Designing a minibinder against a bacterial toxin

The starting design is a 94-residue minibinder that lays one of its strands alongside a strand of its target, a bacterial toxin, and rests its first helix against the toxin's helices.

Target sequence: MAKVIFRQEAINDLNDIWTYTYEKWSEKQADTYYATIKITCSGIGENPTIGKEYHGINRKLLGLTSGKHIIFYQQISNERIEIVRILHERMDLENQITY

Starting design: MARLKVSVSREVDERGEGYYRVRIEDEDGQVYEIAVRDPARGSLRVARHLYPLGARDGDFEFDESNLDPEEVELLDRIERNLREIVRAVRRARQ

Structure prediction before any mutation:
């Protein structure tokens, strides 16, 4: 099981997601969605190869969907995973074609 | 009892400039590291990240070993800012 470490930008992404969900829905729904993302990150730590490759930016960058967001990460070592960004699914699709 | 572990250390970057590293580890072992160069602004930013992680329920502890007075002051600012966020959220529910 690899230790999951969040890059500062990914921490900001998480906070933004929580805040948006809180403002649109409720604190309870924001907490539930936030927890779902964290559980998905734990799954990455258990199986770092689970995500799919995001061609063209970085050969080591992987992405795994959680709800409406894609968790972008890279394996730093056999024991360490770094969460790089957590971005909305629609934004990512628009950029991947142009790469 | 505490689900979040929060620690602070004074660090020096590659250019020789000092900063604080705030390390948060949750109950699942996930790690969040935040660089704080301005204690006033950085303490608020840390508190904003702690709130959704569950710190609002009091489920966190500070590692108090070997802290100098400036590190203690940073932790005090973080705790005060967290309390202000809790109060603000509770007021918005009314």
């Amino acid at each position: 099981m690899a230790k999951v470490i969040f890059r500062q930008e990914a921490i900001n992404d998480l906070n933004d997601i929580w805040t948006y969900t809180y403002e649109k829905w409720s604190e309870k729904q924001a907490d539930t969605y936030y927890a779902t993302i964290k559980i998905t990150c734990s799954g990455i730590g258990e199986n770092p190869t689970i995500g799919k490759e995001y061609h063209g930016i970085n050969r080591k960058l992987l992405g795994l969907t959680s709800g409406k967001h894609i968790i972008f990460y890279q394996q730093i070592s056999n024991e360490r995973i770094e969460i790089v960004r957590i971005l909305h699914e629609r934004m990512d699709l628009e950029n991947q074609i142009t790469y | 009892m505490a689900r979040l572990k929060v620690s602070v250390s004074r660090e020096v970057d590659e250019r020789g400039e000092g900063y604080y590293r705030v390390r948060i580890e949750d109950e699942d072992g996930q790690v969040y590291e935040i660089a704080v160069r301005d204690p006033a602004r950085g303490s608020l930013r840390v508190a904003r990240h702690l709130y959704p992680l569950g710190a609002r329920d009091g489920d966190f502890e500070f590692d108090e070993s070997n802290l100098d007075p400036e590190e203690v002051e940073l932790l005090d600012r973080i705790e005060r800012n967290l309390r202000e966020i809790v109060r603000a959220v509770r007021r918005a529910r009314q």

In the binder's third strand, V31 pairs backbone to backbone with target V4 and F6, while Q30 and Y32 lean on target F6. From the first helix, H49, Y51, P52 and L53 cover a surface that includes target I11, W18 and Y34. Salt bridges surround these contacts, among them binder E25 to target K3, binder D26 to target K38 and binder R93 to target E27. All structures and outcomes here are computed, not measured, so ranking higher means that a model predicts a better interface.

1. What happens when R48F puts an aromatic ring on the binder's first helix? The candidate ranks far lower than the start, which remains the working design. The arginine only grazes target N15, yet with phenylalanine the binder can no longer be placed with confidence. So faint an original contact does not explain so large a drop.

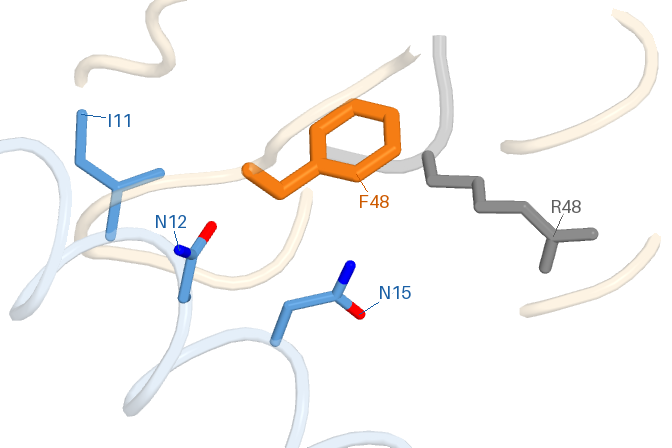
R48F is overlaid on the earlier design's pose, with the old side chain gray, the new one orange and target I11, N12 and N15 blue. Each close-up shows one of several predicted models, with close polar atoms joined by dashes; only those that persist from model to model count as bonds in the text.

2. How does D26S+A92L fare, with one edit in the second strand and one in the second helix? It ranks far lower and is dropped. Binder D26 forms a salt bridge with target K38, which the short, neutral serine hardly reaches, and position 92 only brushes target Y22 as either alanine or leucine. The lost charge pair is a plausible cause, but binder D28 picks up a bridge to the same lysine and binder Q30 and Y32 hydrogen-bond to it, so the explanation is uncertain.

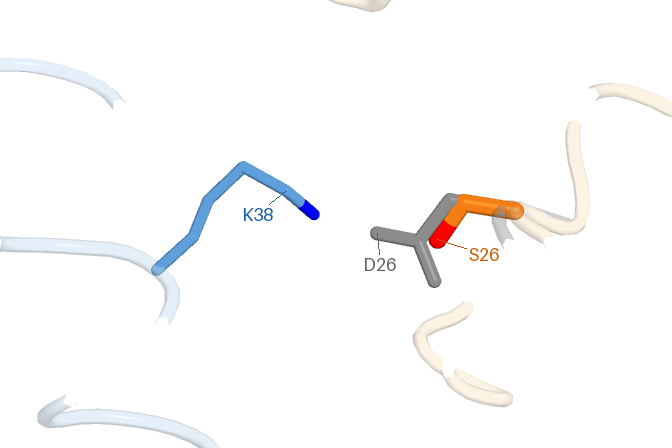
D26S is shown beside target K38.

3. Is there room in the first helix for L53W? This edit ranks far lower, so leucine stays. Binder L53 nestles against target Y34 and K38, whereas the tryptophan variant has no reliable placement. The likely difficulty is fitting a broad, rigid double ring into a space suited to a slimmer side chain.

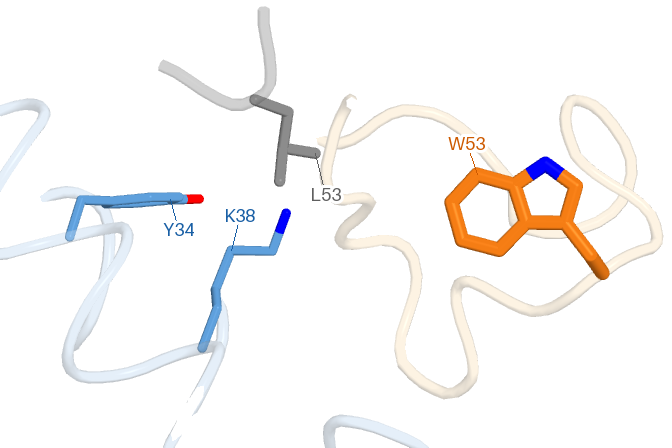
L53W is laid onto the earlier design's pose next to target Y34 and K38.

4. What about Y32I, in the third strand? It falls far below the working design. The tyrosine lies against target F6 and I11, and with isoleucine no dependable complex emerges. Isoleucine is hydrophobic and generally comfortable in strands, but it probably lacks the reach and flat face that this patch calls for.

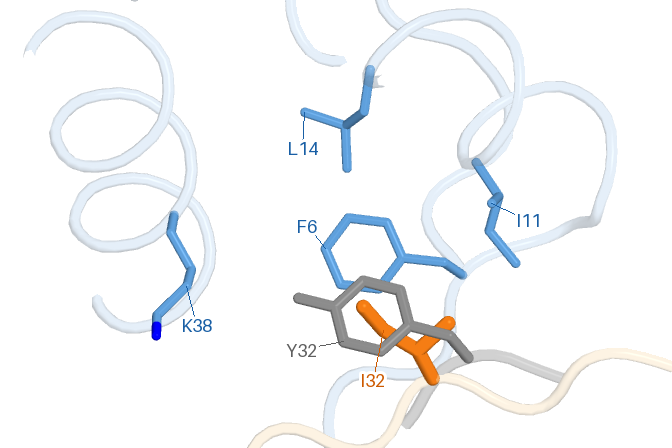
Y32I appears with target F6, I11, L14 and K38.

5. What does V89F do in the second helix? The candidate ranks higher and becomes the working design. Valine scarcely reaches target Y22 and E27, while phenylalanine settles against target W18 and Y22. The larger side chain appears to close a gap and cover aromatic surface that valine leaves open. A backbone hydrogen bond also appears between binder R48 and target N15.

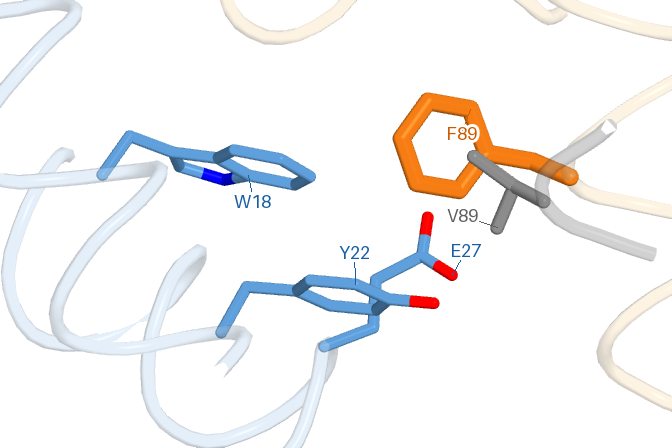
V89F is drawn with target W18, Y22 and E27.

6. How does the third strand take Q30L? The result ranks far lower, and the edit is discarded. Glutamine rests on target F6 and hydrogen-bonds to target S42 and the backbone of target K38, while leucine leaves the binder's position uncertain. Its side chain cannot make those bonds, and its forked shape may fit too poorly to make up for them.

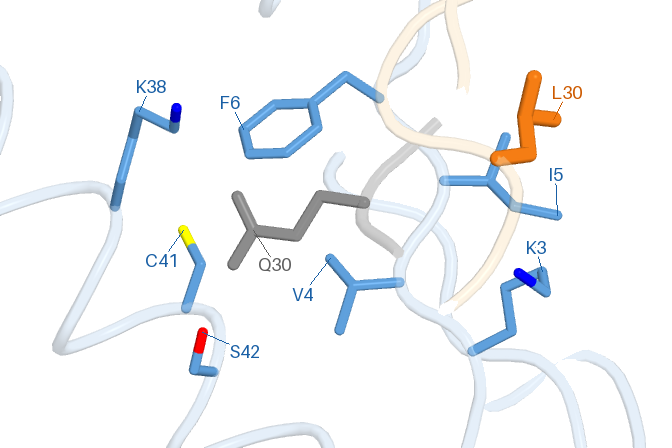
Q30L is superimposed on the earlier design's pose among target V4, F6, K38, C41 and S42.

7. And what of Q30M+I34V, both in that strand? This pair ranks higher and is carried forward. Methionine gives up the glutamine's hydrogen bonds but fits among target V4, F6, K38, C41 and S42, where the target's strand meets a helix. Binder position 34 skims target Q8 and I11 before and after, and the bond from binder R48 to target N15 disappears. A long, flexible chain plausibly fills this pocket in a way leucine cannot, although a share for I34V cannot be excluded.

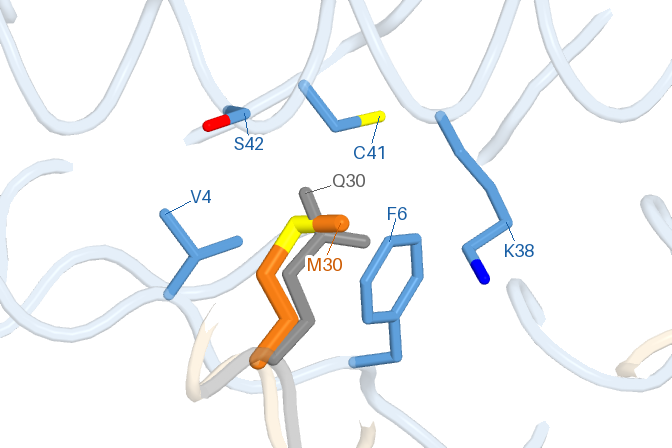
Q30M is shown among target V4, F6, K38, C41 and S42.

8. Where does E14G+H49V+F89V land? It lands far lower, and none of it is kept. Returning binder position 89 to valine removes the packing against target W18 and Y22, undoing an edit that helps on its own. Binder V49 still meets target I11 but lacks the histidine's hydrogen bond to target N12, and loop position 14 has no lasting contact either way. The missing ring probably contributes, though the other edits may add to the loss.

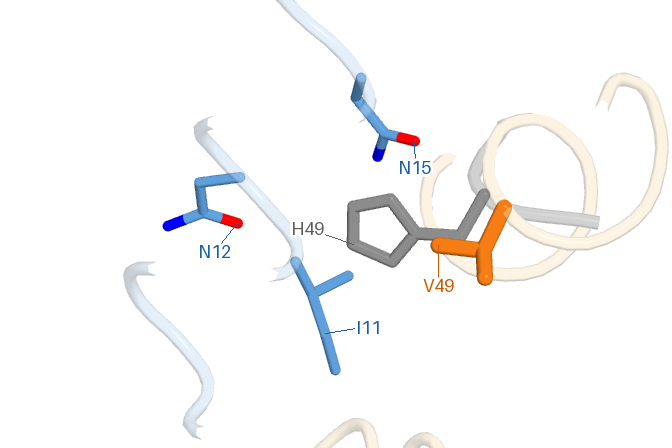
H49V is pictured with target I11, N12 and N15.

9. Can the third strand use a charged side chain, as in G29E? The candidate ranks far lower, so glycine remains. The backbone of binder G29 hydrogen-bonds to target K3, and although glutamate might seem a natural partner for that lysine, the variant finds no convincing pose. Glycine may allow a backbone shape or a close approach that larger residues hinder.

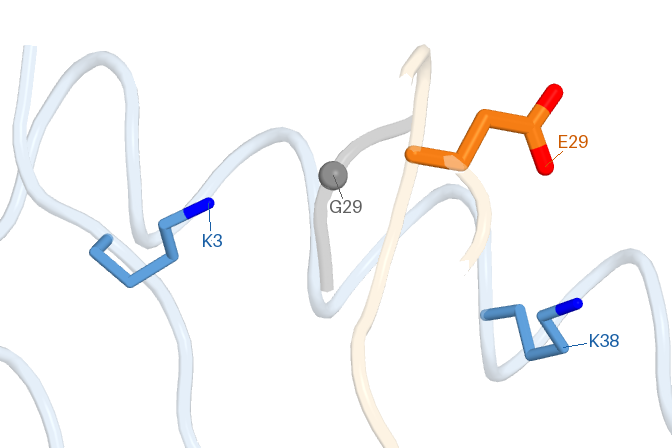
G29E is set onto the earlier design's pose near target K3 and K38.

10. What comes of G18E+L53M+E73A? It ranks higher, and all three edits enter the working design. Binder M53 keeps the leucine's contact with target Y34 but not the one with target K38. Binder positions 18 and 73 have no steady contact with the target in either form. The contacts do not explain the gain, and no single edit can take the credit.

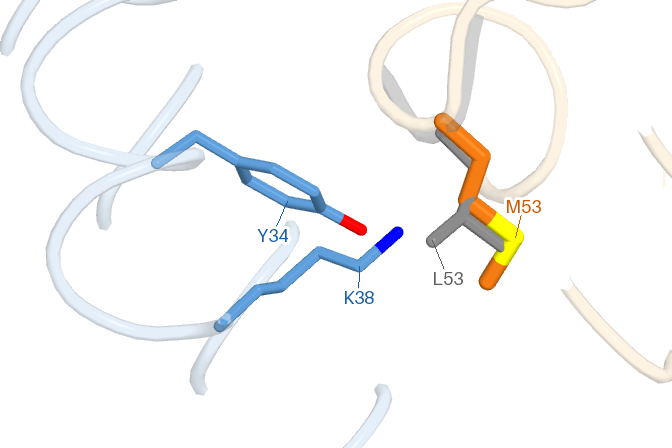
L53M is seen against target Y34 and K38.

11. Suppose M30N+M53L replaces both new methionines: what then? The ranking goes down, and the methionines stay. Binder N30 touches target F6 and hydrogen-bonds to target S42, but loses the packing against target V4, K38 and C41. Binder L53 regains target K38 alongside Y34. An underfilled pocket around the short, polar asparagine is a reasonable reading, though the return to leucine may matter too.

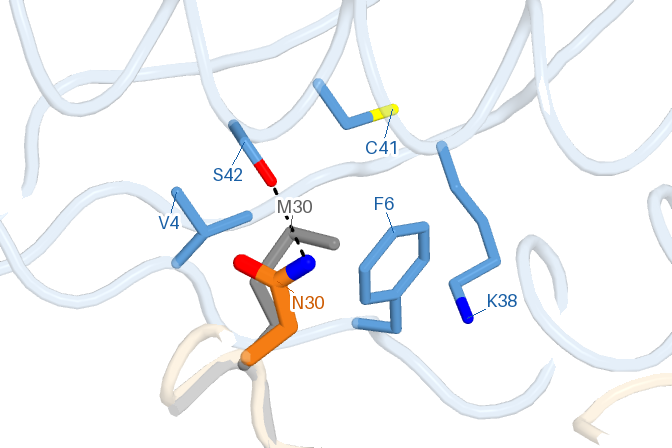
M30N is drawn amid target V4, F6, K38, C41 and S42.

12. How does a smaller polar residue do in the first helix, with H49T? It ranks lower and is set aside. Threonine retains the histidine's contact with target I11 and adds a hydrogen bond to target N15. Elsewhere, binder V34 closes onto target I11, while binder Y51 stops packing against target E27. A new hydrogen bond is evidently no guarantee of progress, perhaps because small shifts nearby offset it.

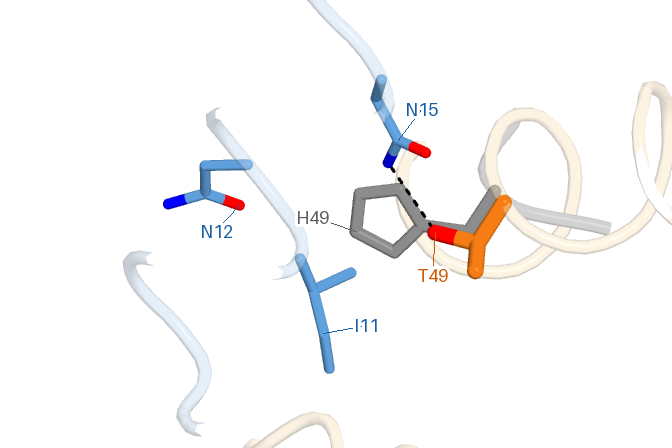
H49T sits beside target I11, N12 and N15.

13. What follows from R41E+R48Y+P52Q, all in that helix? The candidate ranks below the working design. Binder Q52 preserves the proline's packing against target W18 and Y34, and also lies against target N15 and hydrogen-bonds to it. Binder Y48 loses the arginine's glancing touch on that residue, and position 41 stays out of steady contact. The contacts offer little reason for the decline, which could come from the charge reversal at 41 or from again replacing R48 with a ring.

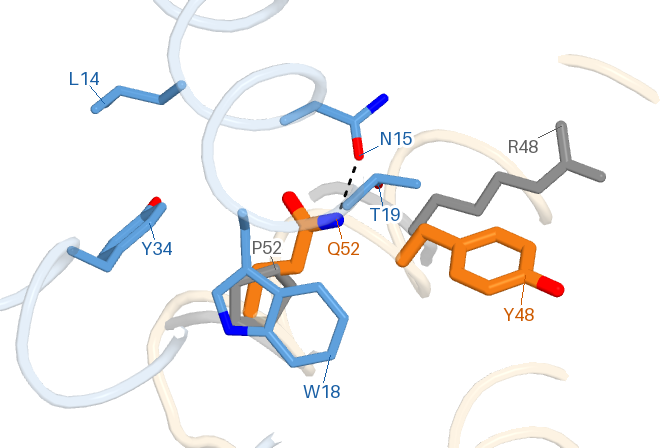
P52Q and R48Y are shown with target L14, N15, W18, T19 and Y34.

14. How does the interface respond to E25F+A35G+F89W? This combination ranks far lower and is not adopted. Beforehand, binder E25 pairs with target K3, the backbone of A35 bonds to target Q8, and F89 lies on target W18 and Y22. Afterward there is no trustworthy pose to inspect. A lost salt bridge, a floppier strand and an oversized ring are all possible causes that cannot be separated here.

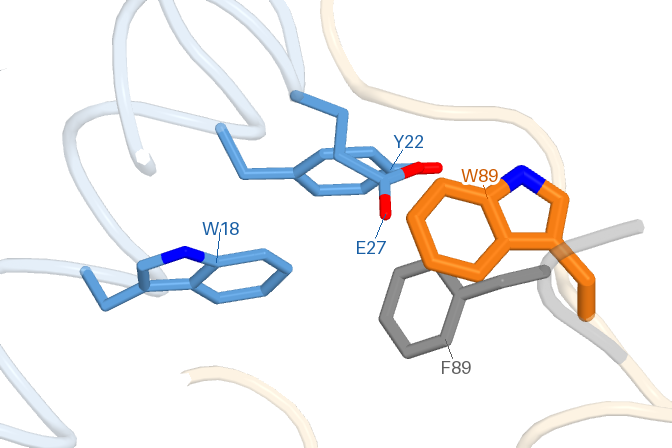
F89W is placed on the earlier design's pose by target W18, Y22 and E27.

15. What is the effect of D28N+A35V+P52I? The ranking is about the same, and the working design stands. Binder N28 only skirts target K38 and S42, much as the aspartate skirts S42, and V35 keeps the backbone bond to target Q8. Binder I52 adds target N15 to the proline's contacts with W18 and Y34. Binder E27 gains a salt bridge to target K38 and binder R48 a hydrogen bond to target T19, but binder Y51 and M53 lose their packing against target E27 and Y34, respectively. The gains and losses may simply cancel.

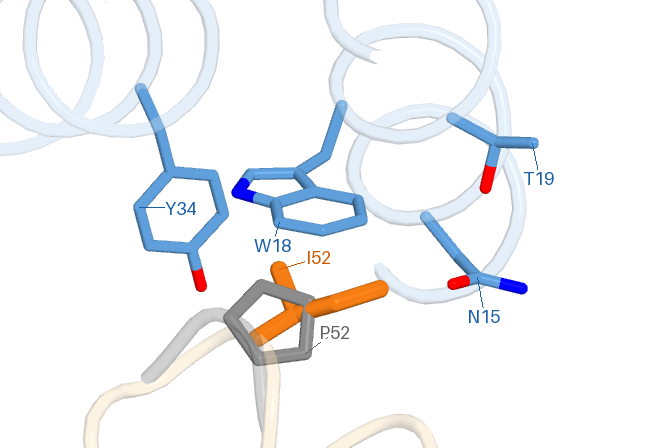
P52I appears alongside target N15, W18, T19 and Y34.

16. What if V31W+A35H brings larger side chains to the pairing strand? The candidate comes out far lower and is left behind. The backbone bonds to target V4, F6 and Q8 survive, but binder W31 rests only on target K3, where valine also covers target I5. Target K3 loses its salt bridge with binder E25, along with its proximity to the like-charged binder R23, and binder Y51 stops packing against target E27. The added bulk seems to disturb the side chains even with the strands still paired.

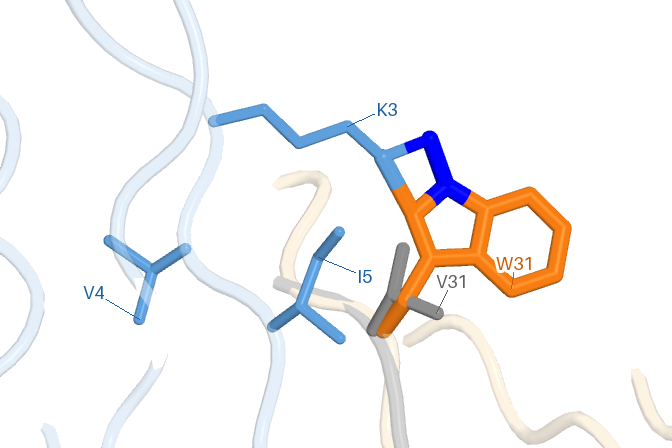
V31W is pictured next to target K3, V4 and I5.

17. Where does G29I+Y32F+H49R stand? It ranks far lower, leaving the working design unchanged. Binder I29 trades the glycine's bond to target K3 for a backbone pairing with target V4. Binder F32 still covers target F6 and I11, and R49 keeps target I11 while bonding to target N12. However, binder E25 loses its bridge to target K3, binder M30 loses target V4 and S42, and binder R3 comes near the similarly positive target K38. Losing glycine is a suspect, given G29E, but that edit is not isolated here.

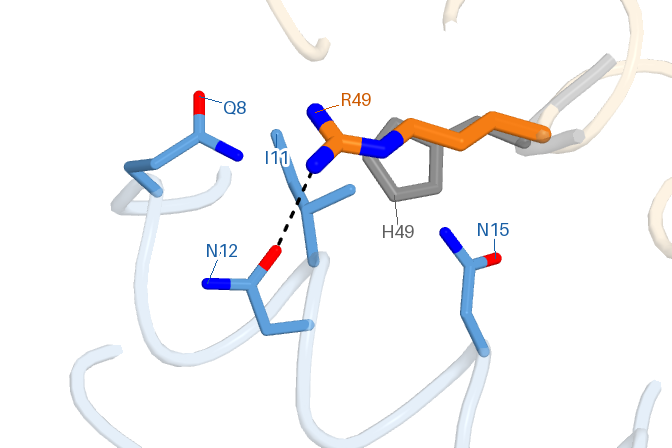
H49R is drawn near target Q8, I11, N12 and N15.

18. Does V34L in the third strand shift the ranking? It comes out roughly level, so valine is retained. Leucine packs against target Q8 and I11, which valine only brushes, and binder H49 gains a hydrogen bond to target N12. Closer contact at this spot apparently adds little to predicted binding.

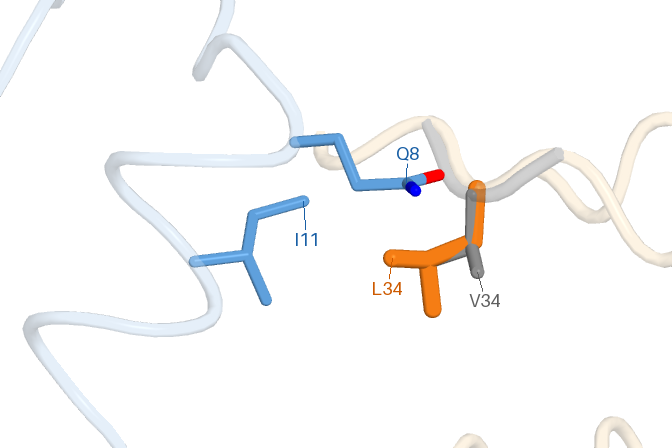
V34L is shown against target Q8 and I11.

19. How do two familiar edits behave together in H49T+P52Q? They rank about even with the working design and are not carried forward. Binder T49 exchanges the histidine's packing against target I11 for a hydrogen bond to target N15. Binder Q52 holds the proline's contacts with target W18 and Y34, adds target N15 and hydrogen-bonds to target T19. Since H49T alone ranks lower, the glutamine appears to compensate in this setting.

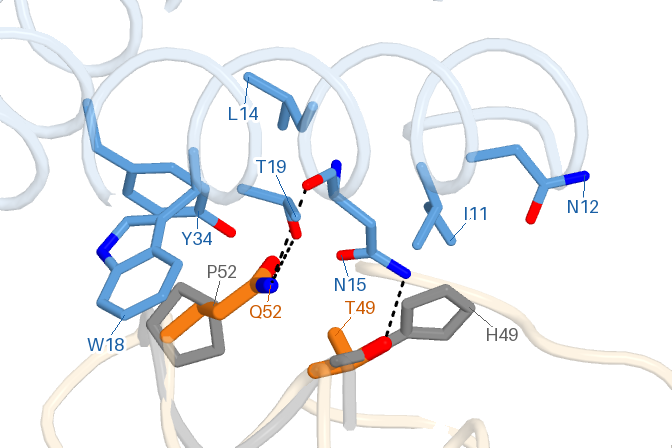
P52Q and H49T are seen with target I11, N12, L14, N15, W18, T19 and Y34.

The best design overall is candidate 10, which carries G18E+Q30M+I34V+L53M+E73A+V89F. It ranks far higher than the start, and its interface is predicted with confidence.

Final design: MARLKVSVSREVDERGEEYYRVRIEDEDGMVYEVAVRDPARGSLRVARHLYPMGARDGDFEFDESNLDPEEVALLDRIERNLREIVRAFRRARQ

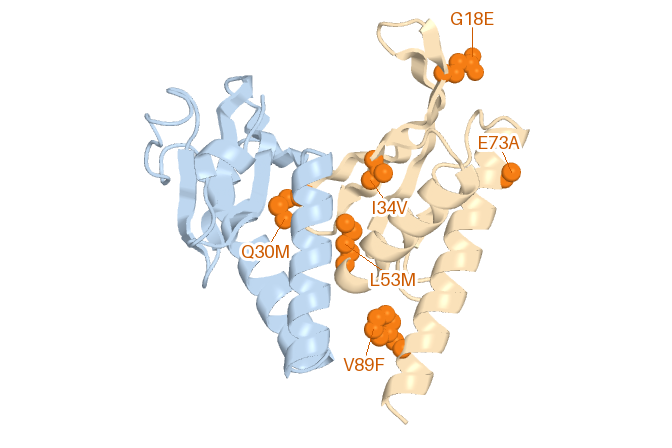
The whole final complex shows the target in pale blue and the binder in pale orange, with side chains that differ from the start as orange spheres.

What, then, does this target want from a binder? The predictions favor a strand paired with the backbone of target V4 and F6, with glycine at binder position 29, a compact valine at 31 and an aromatic residue at 32 over target F6 and I11. They favor phenylalanine at 89 against target W18 and Y22, the one gain over a working design traced to a single edit. Flexible methionine also appears to suit position 30, in the pocket by target F6 and C41, and position 53, against target Y34, though that evidence comes from combined edits. The higher-ranking designs keep the salt bridges from binder E25 and D26 to target K3 and K38, and keep histidine at 49 over target I11, while binder positions 34 and 52 allow some variety.

The predictions disfavor leucine at binder position 30, isoleucine at 32, phenylalanine at 48, tryptophan at 53 and threonine alone at 49, as well as the candidates that replace G29 or load the pairing strand with large rings. They favor added hydrophobic surface where its shape fits the target and the surrounding contacts stay in place.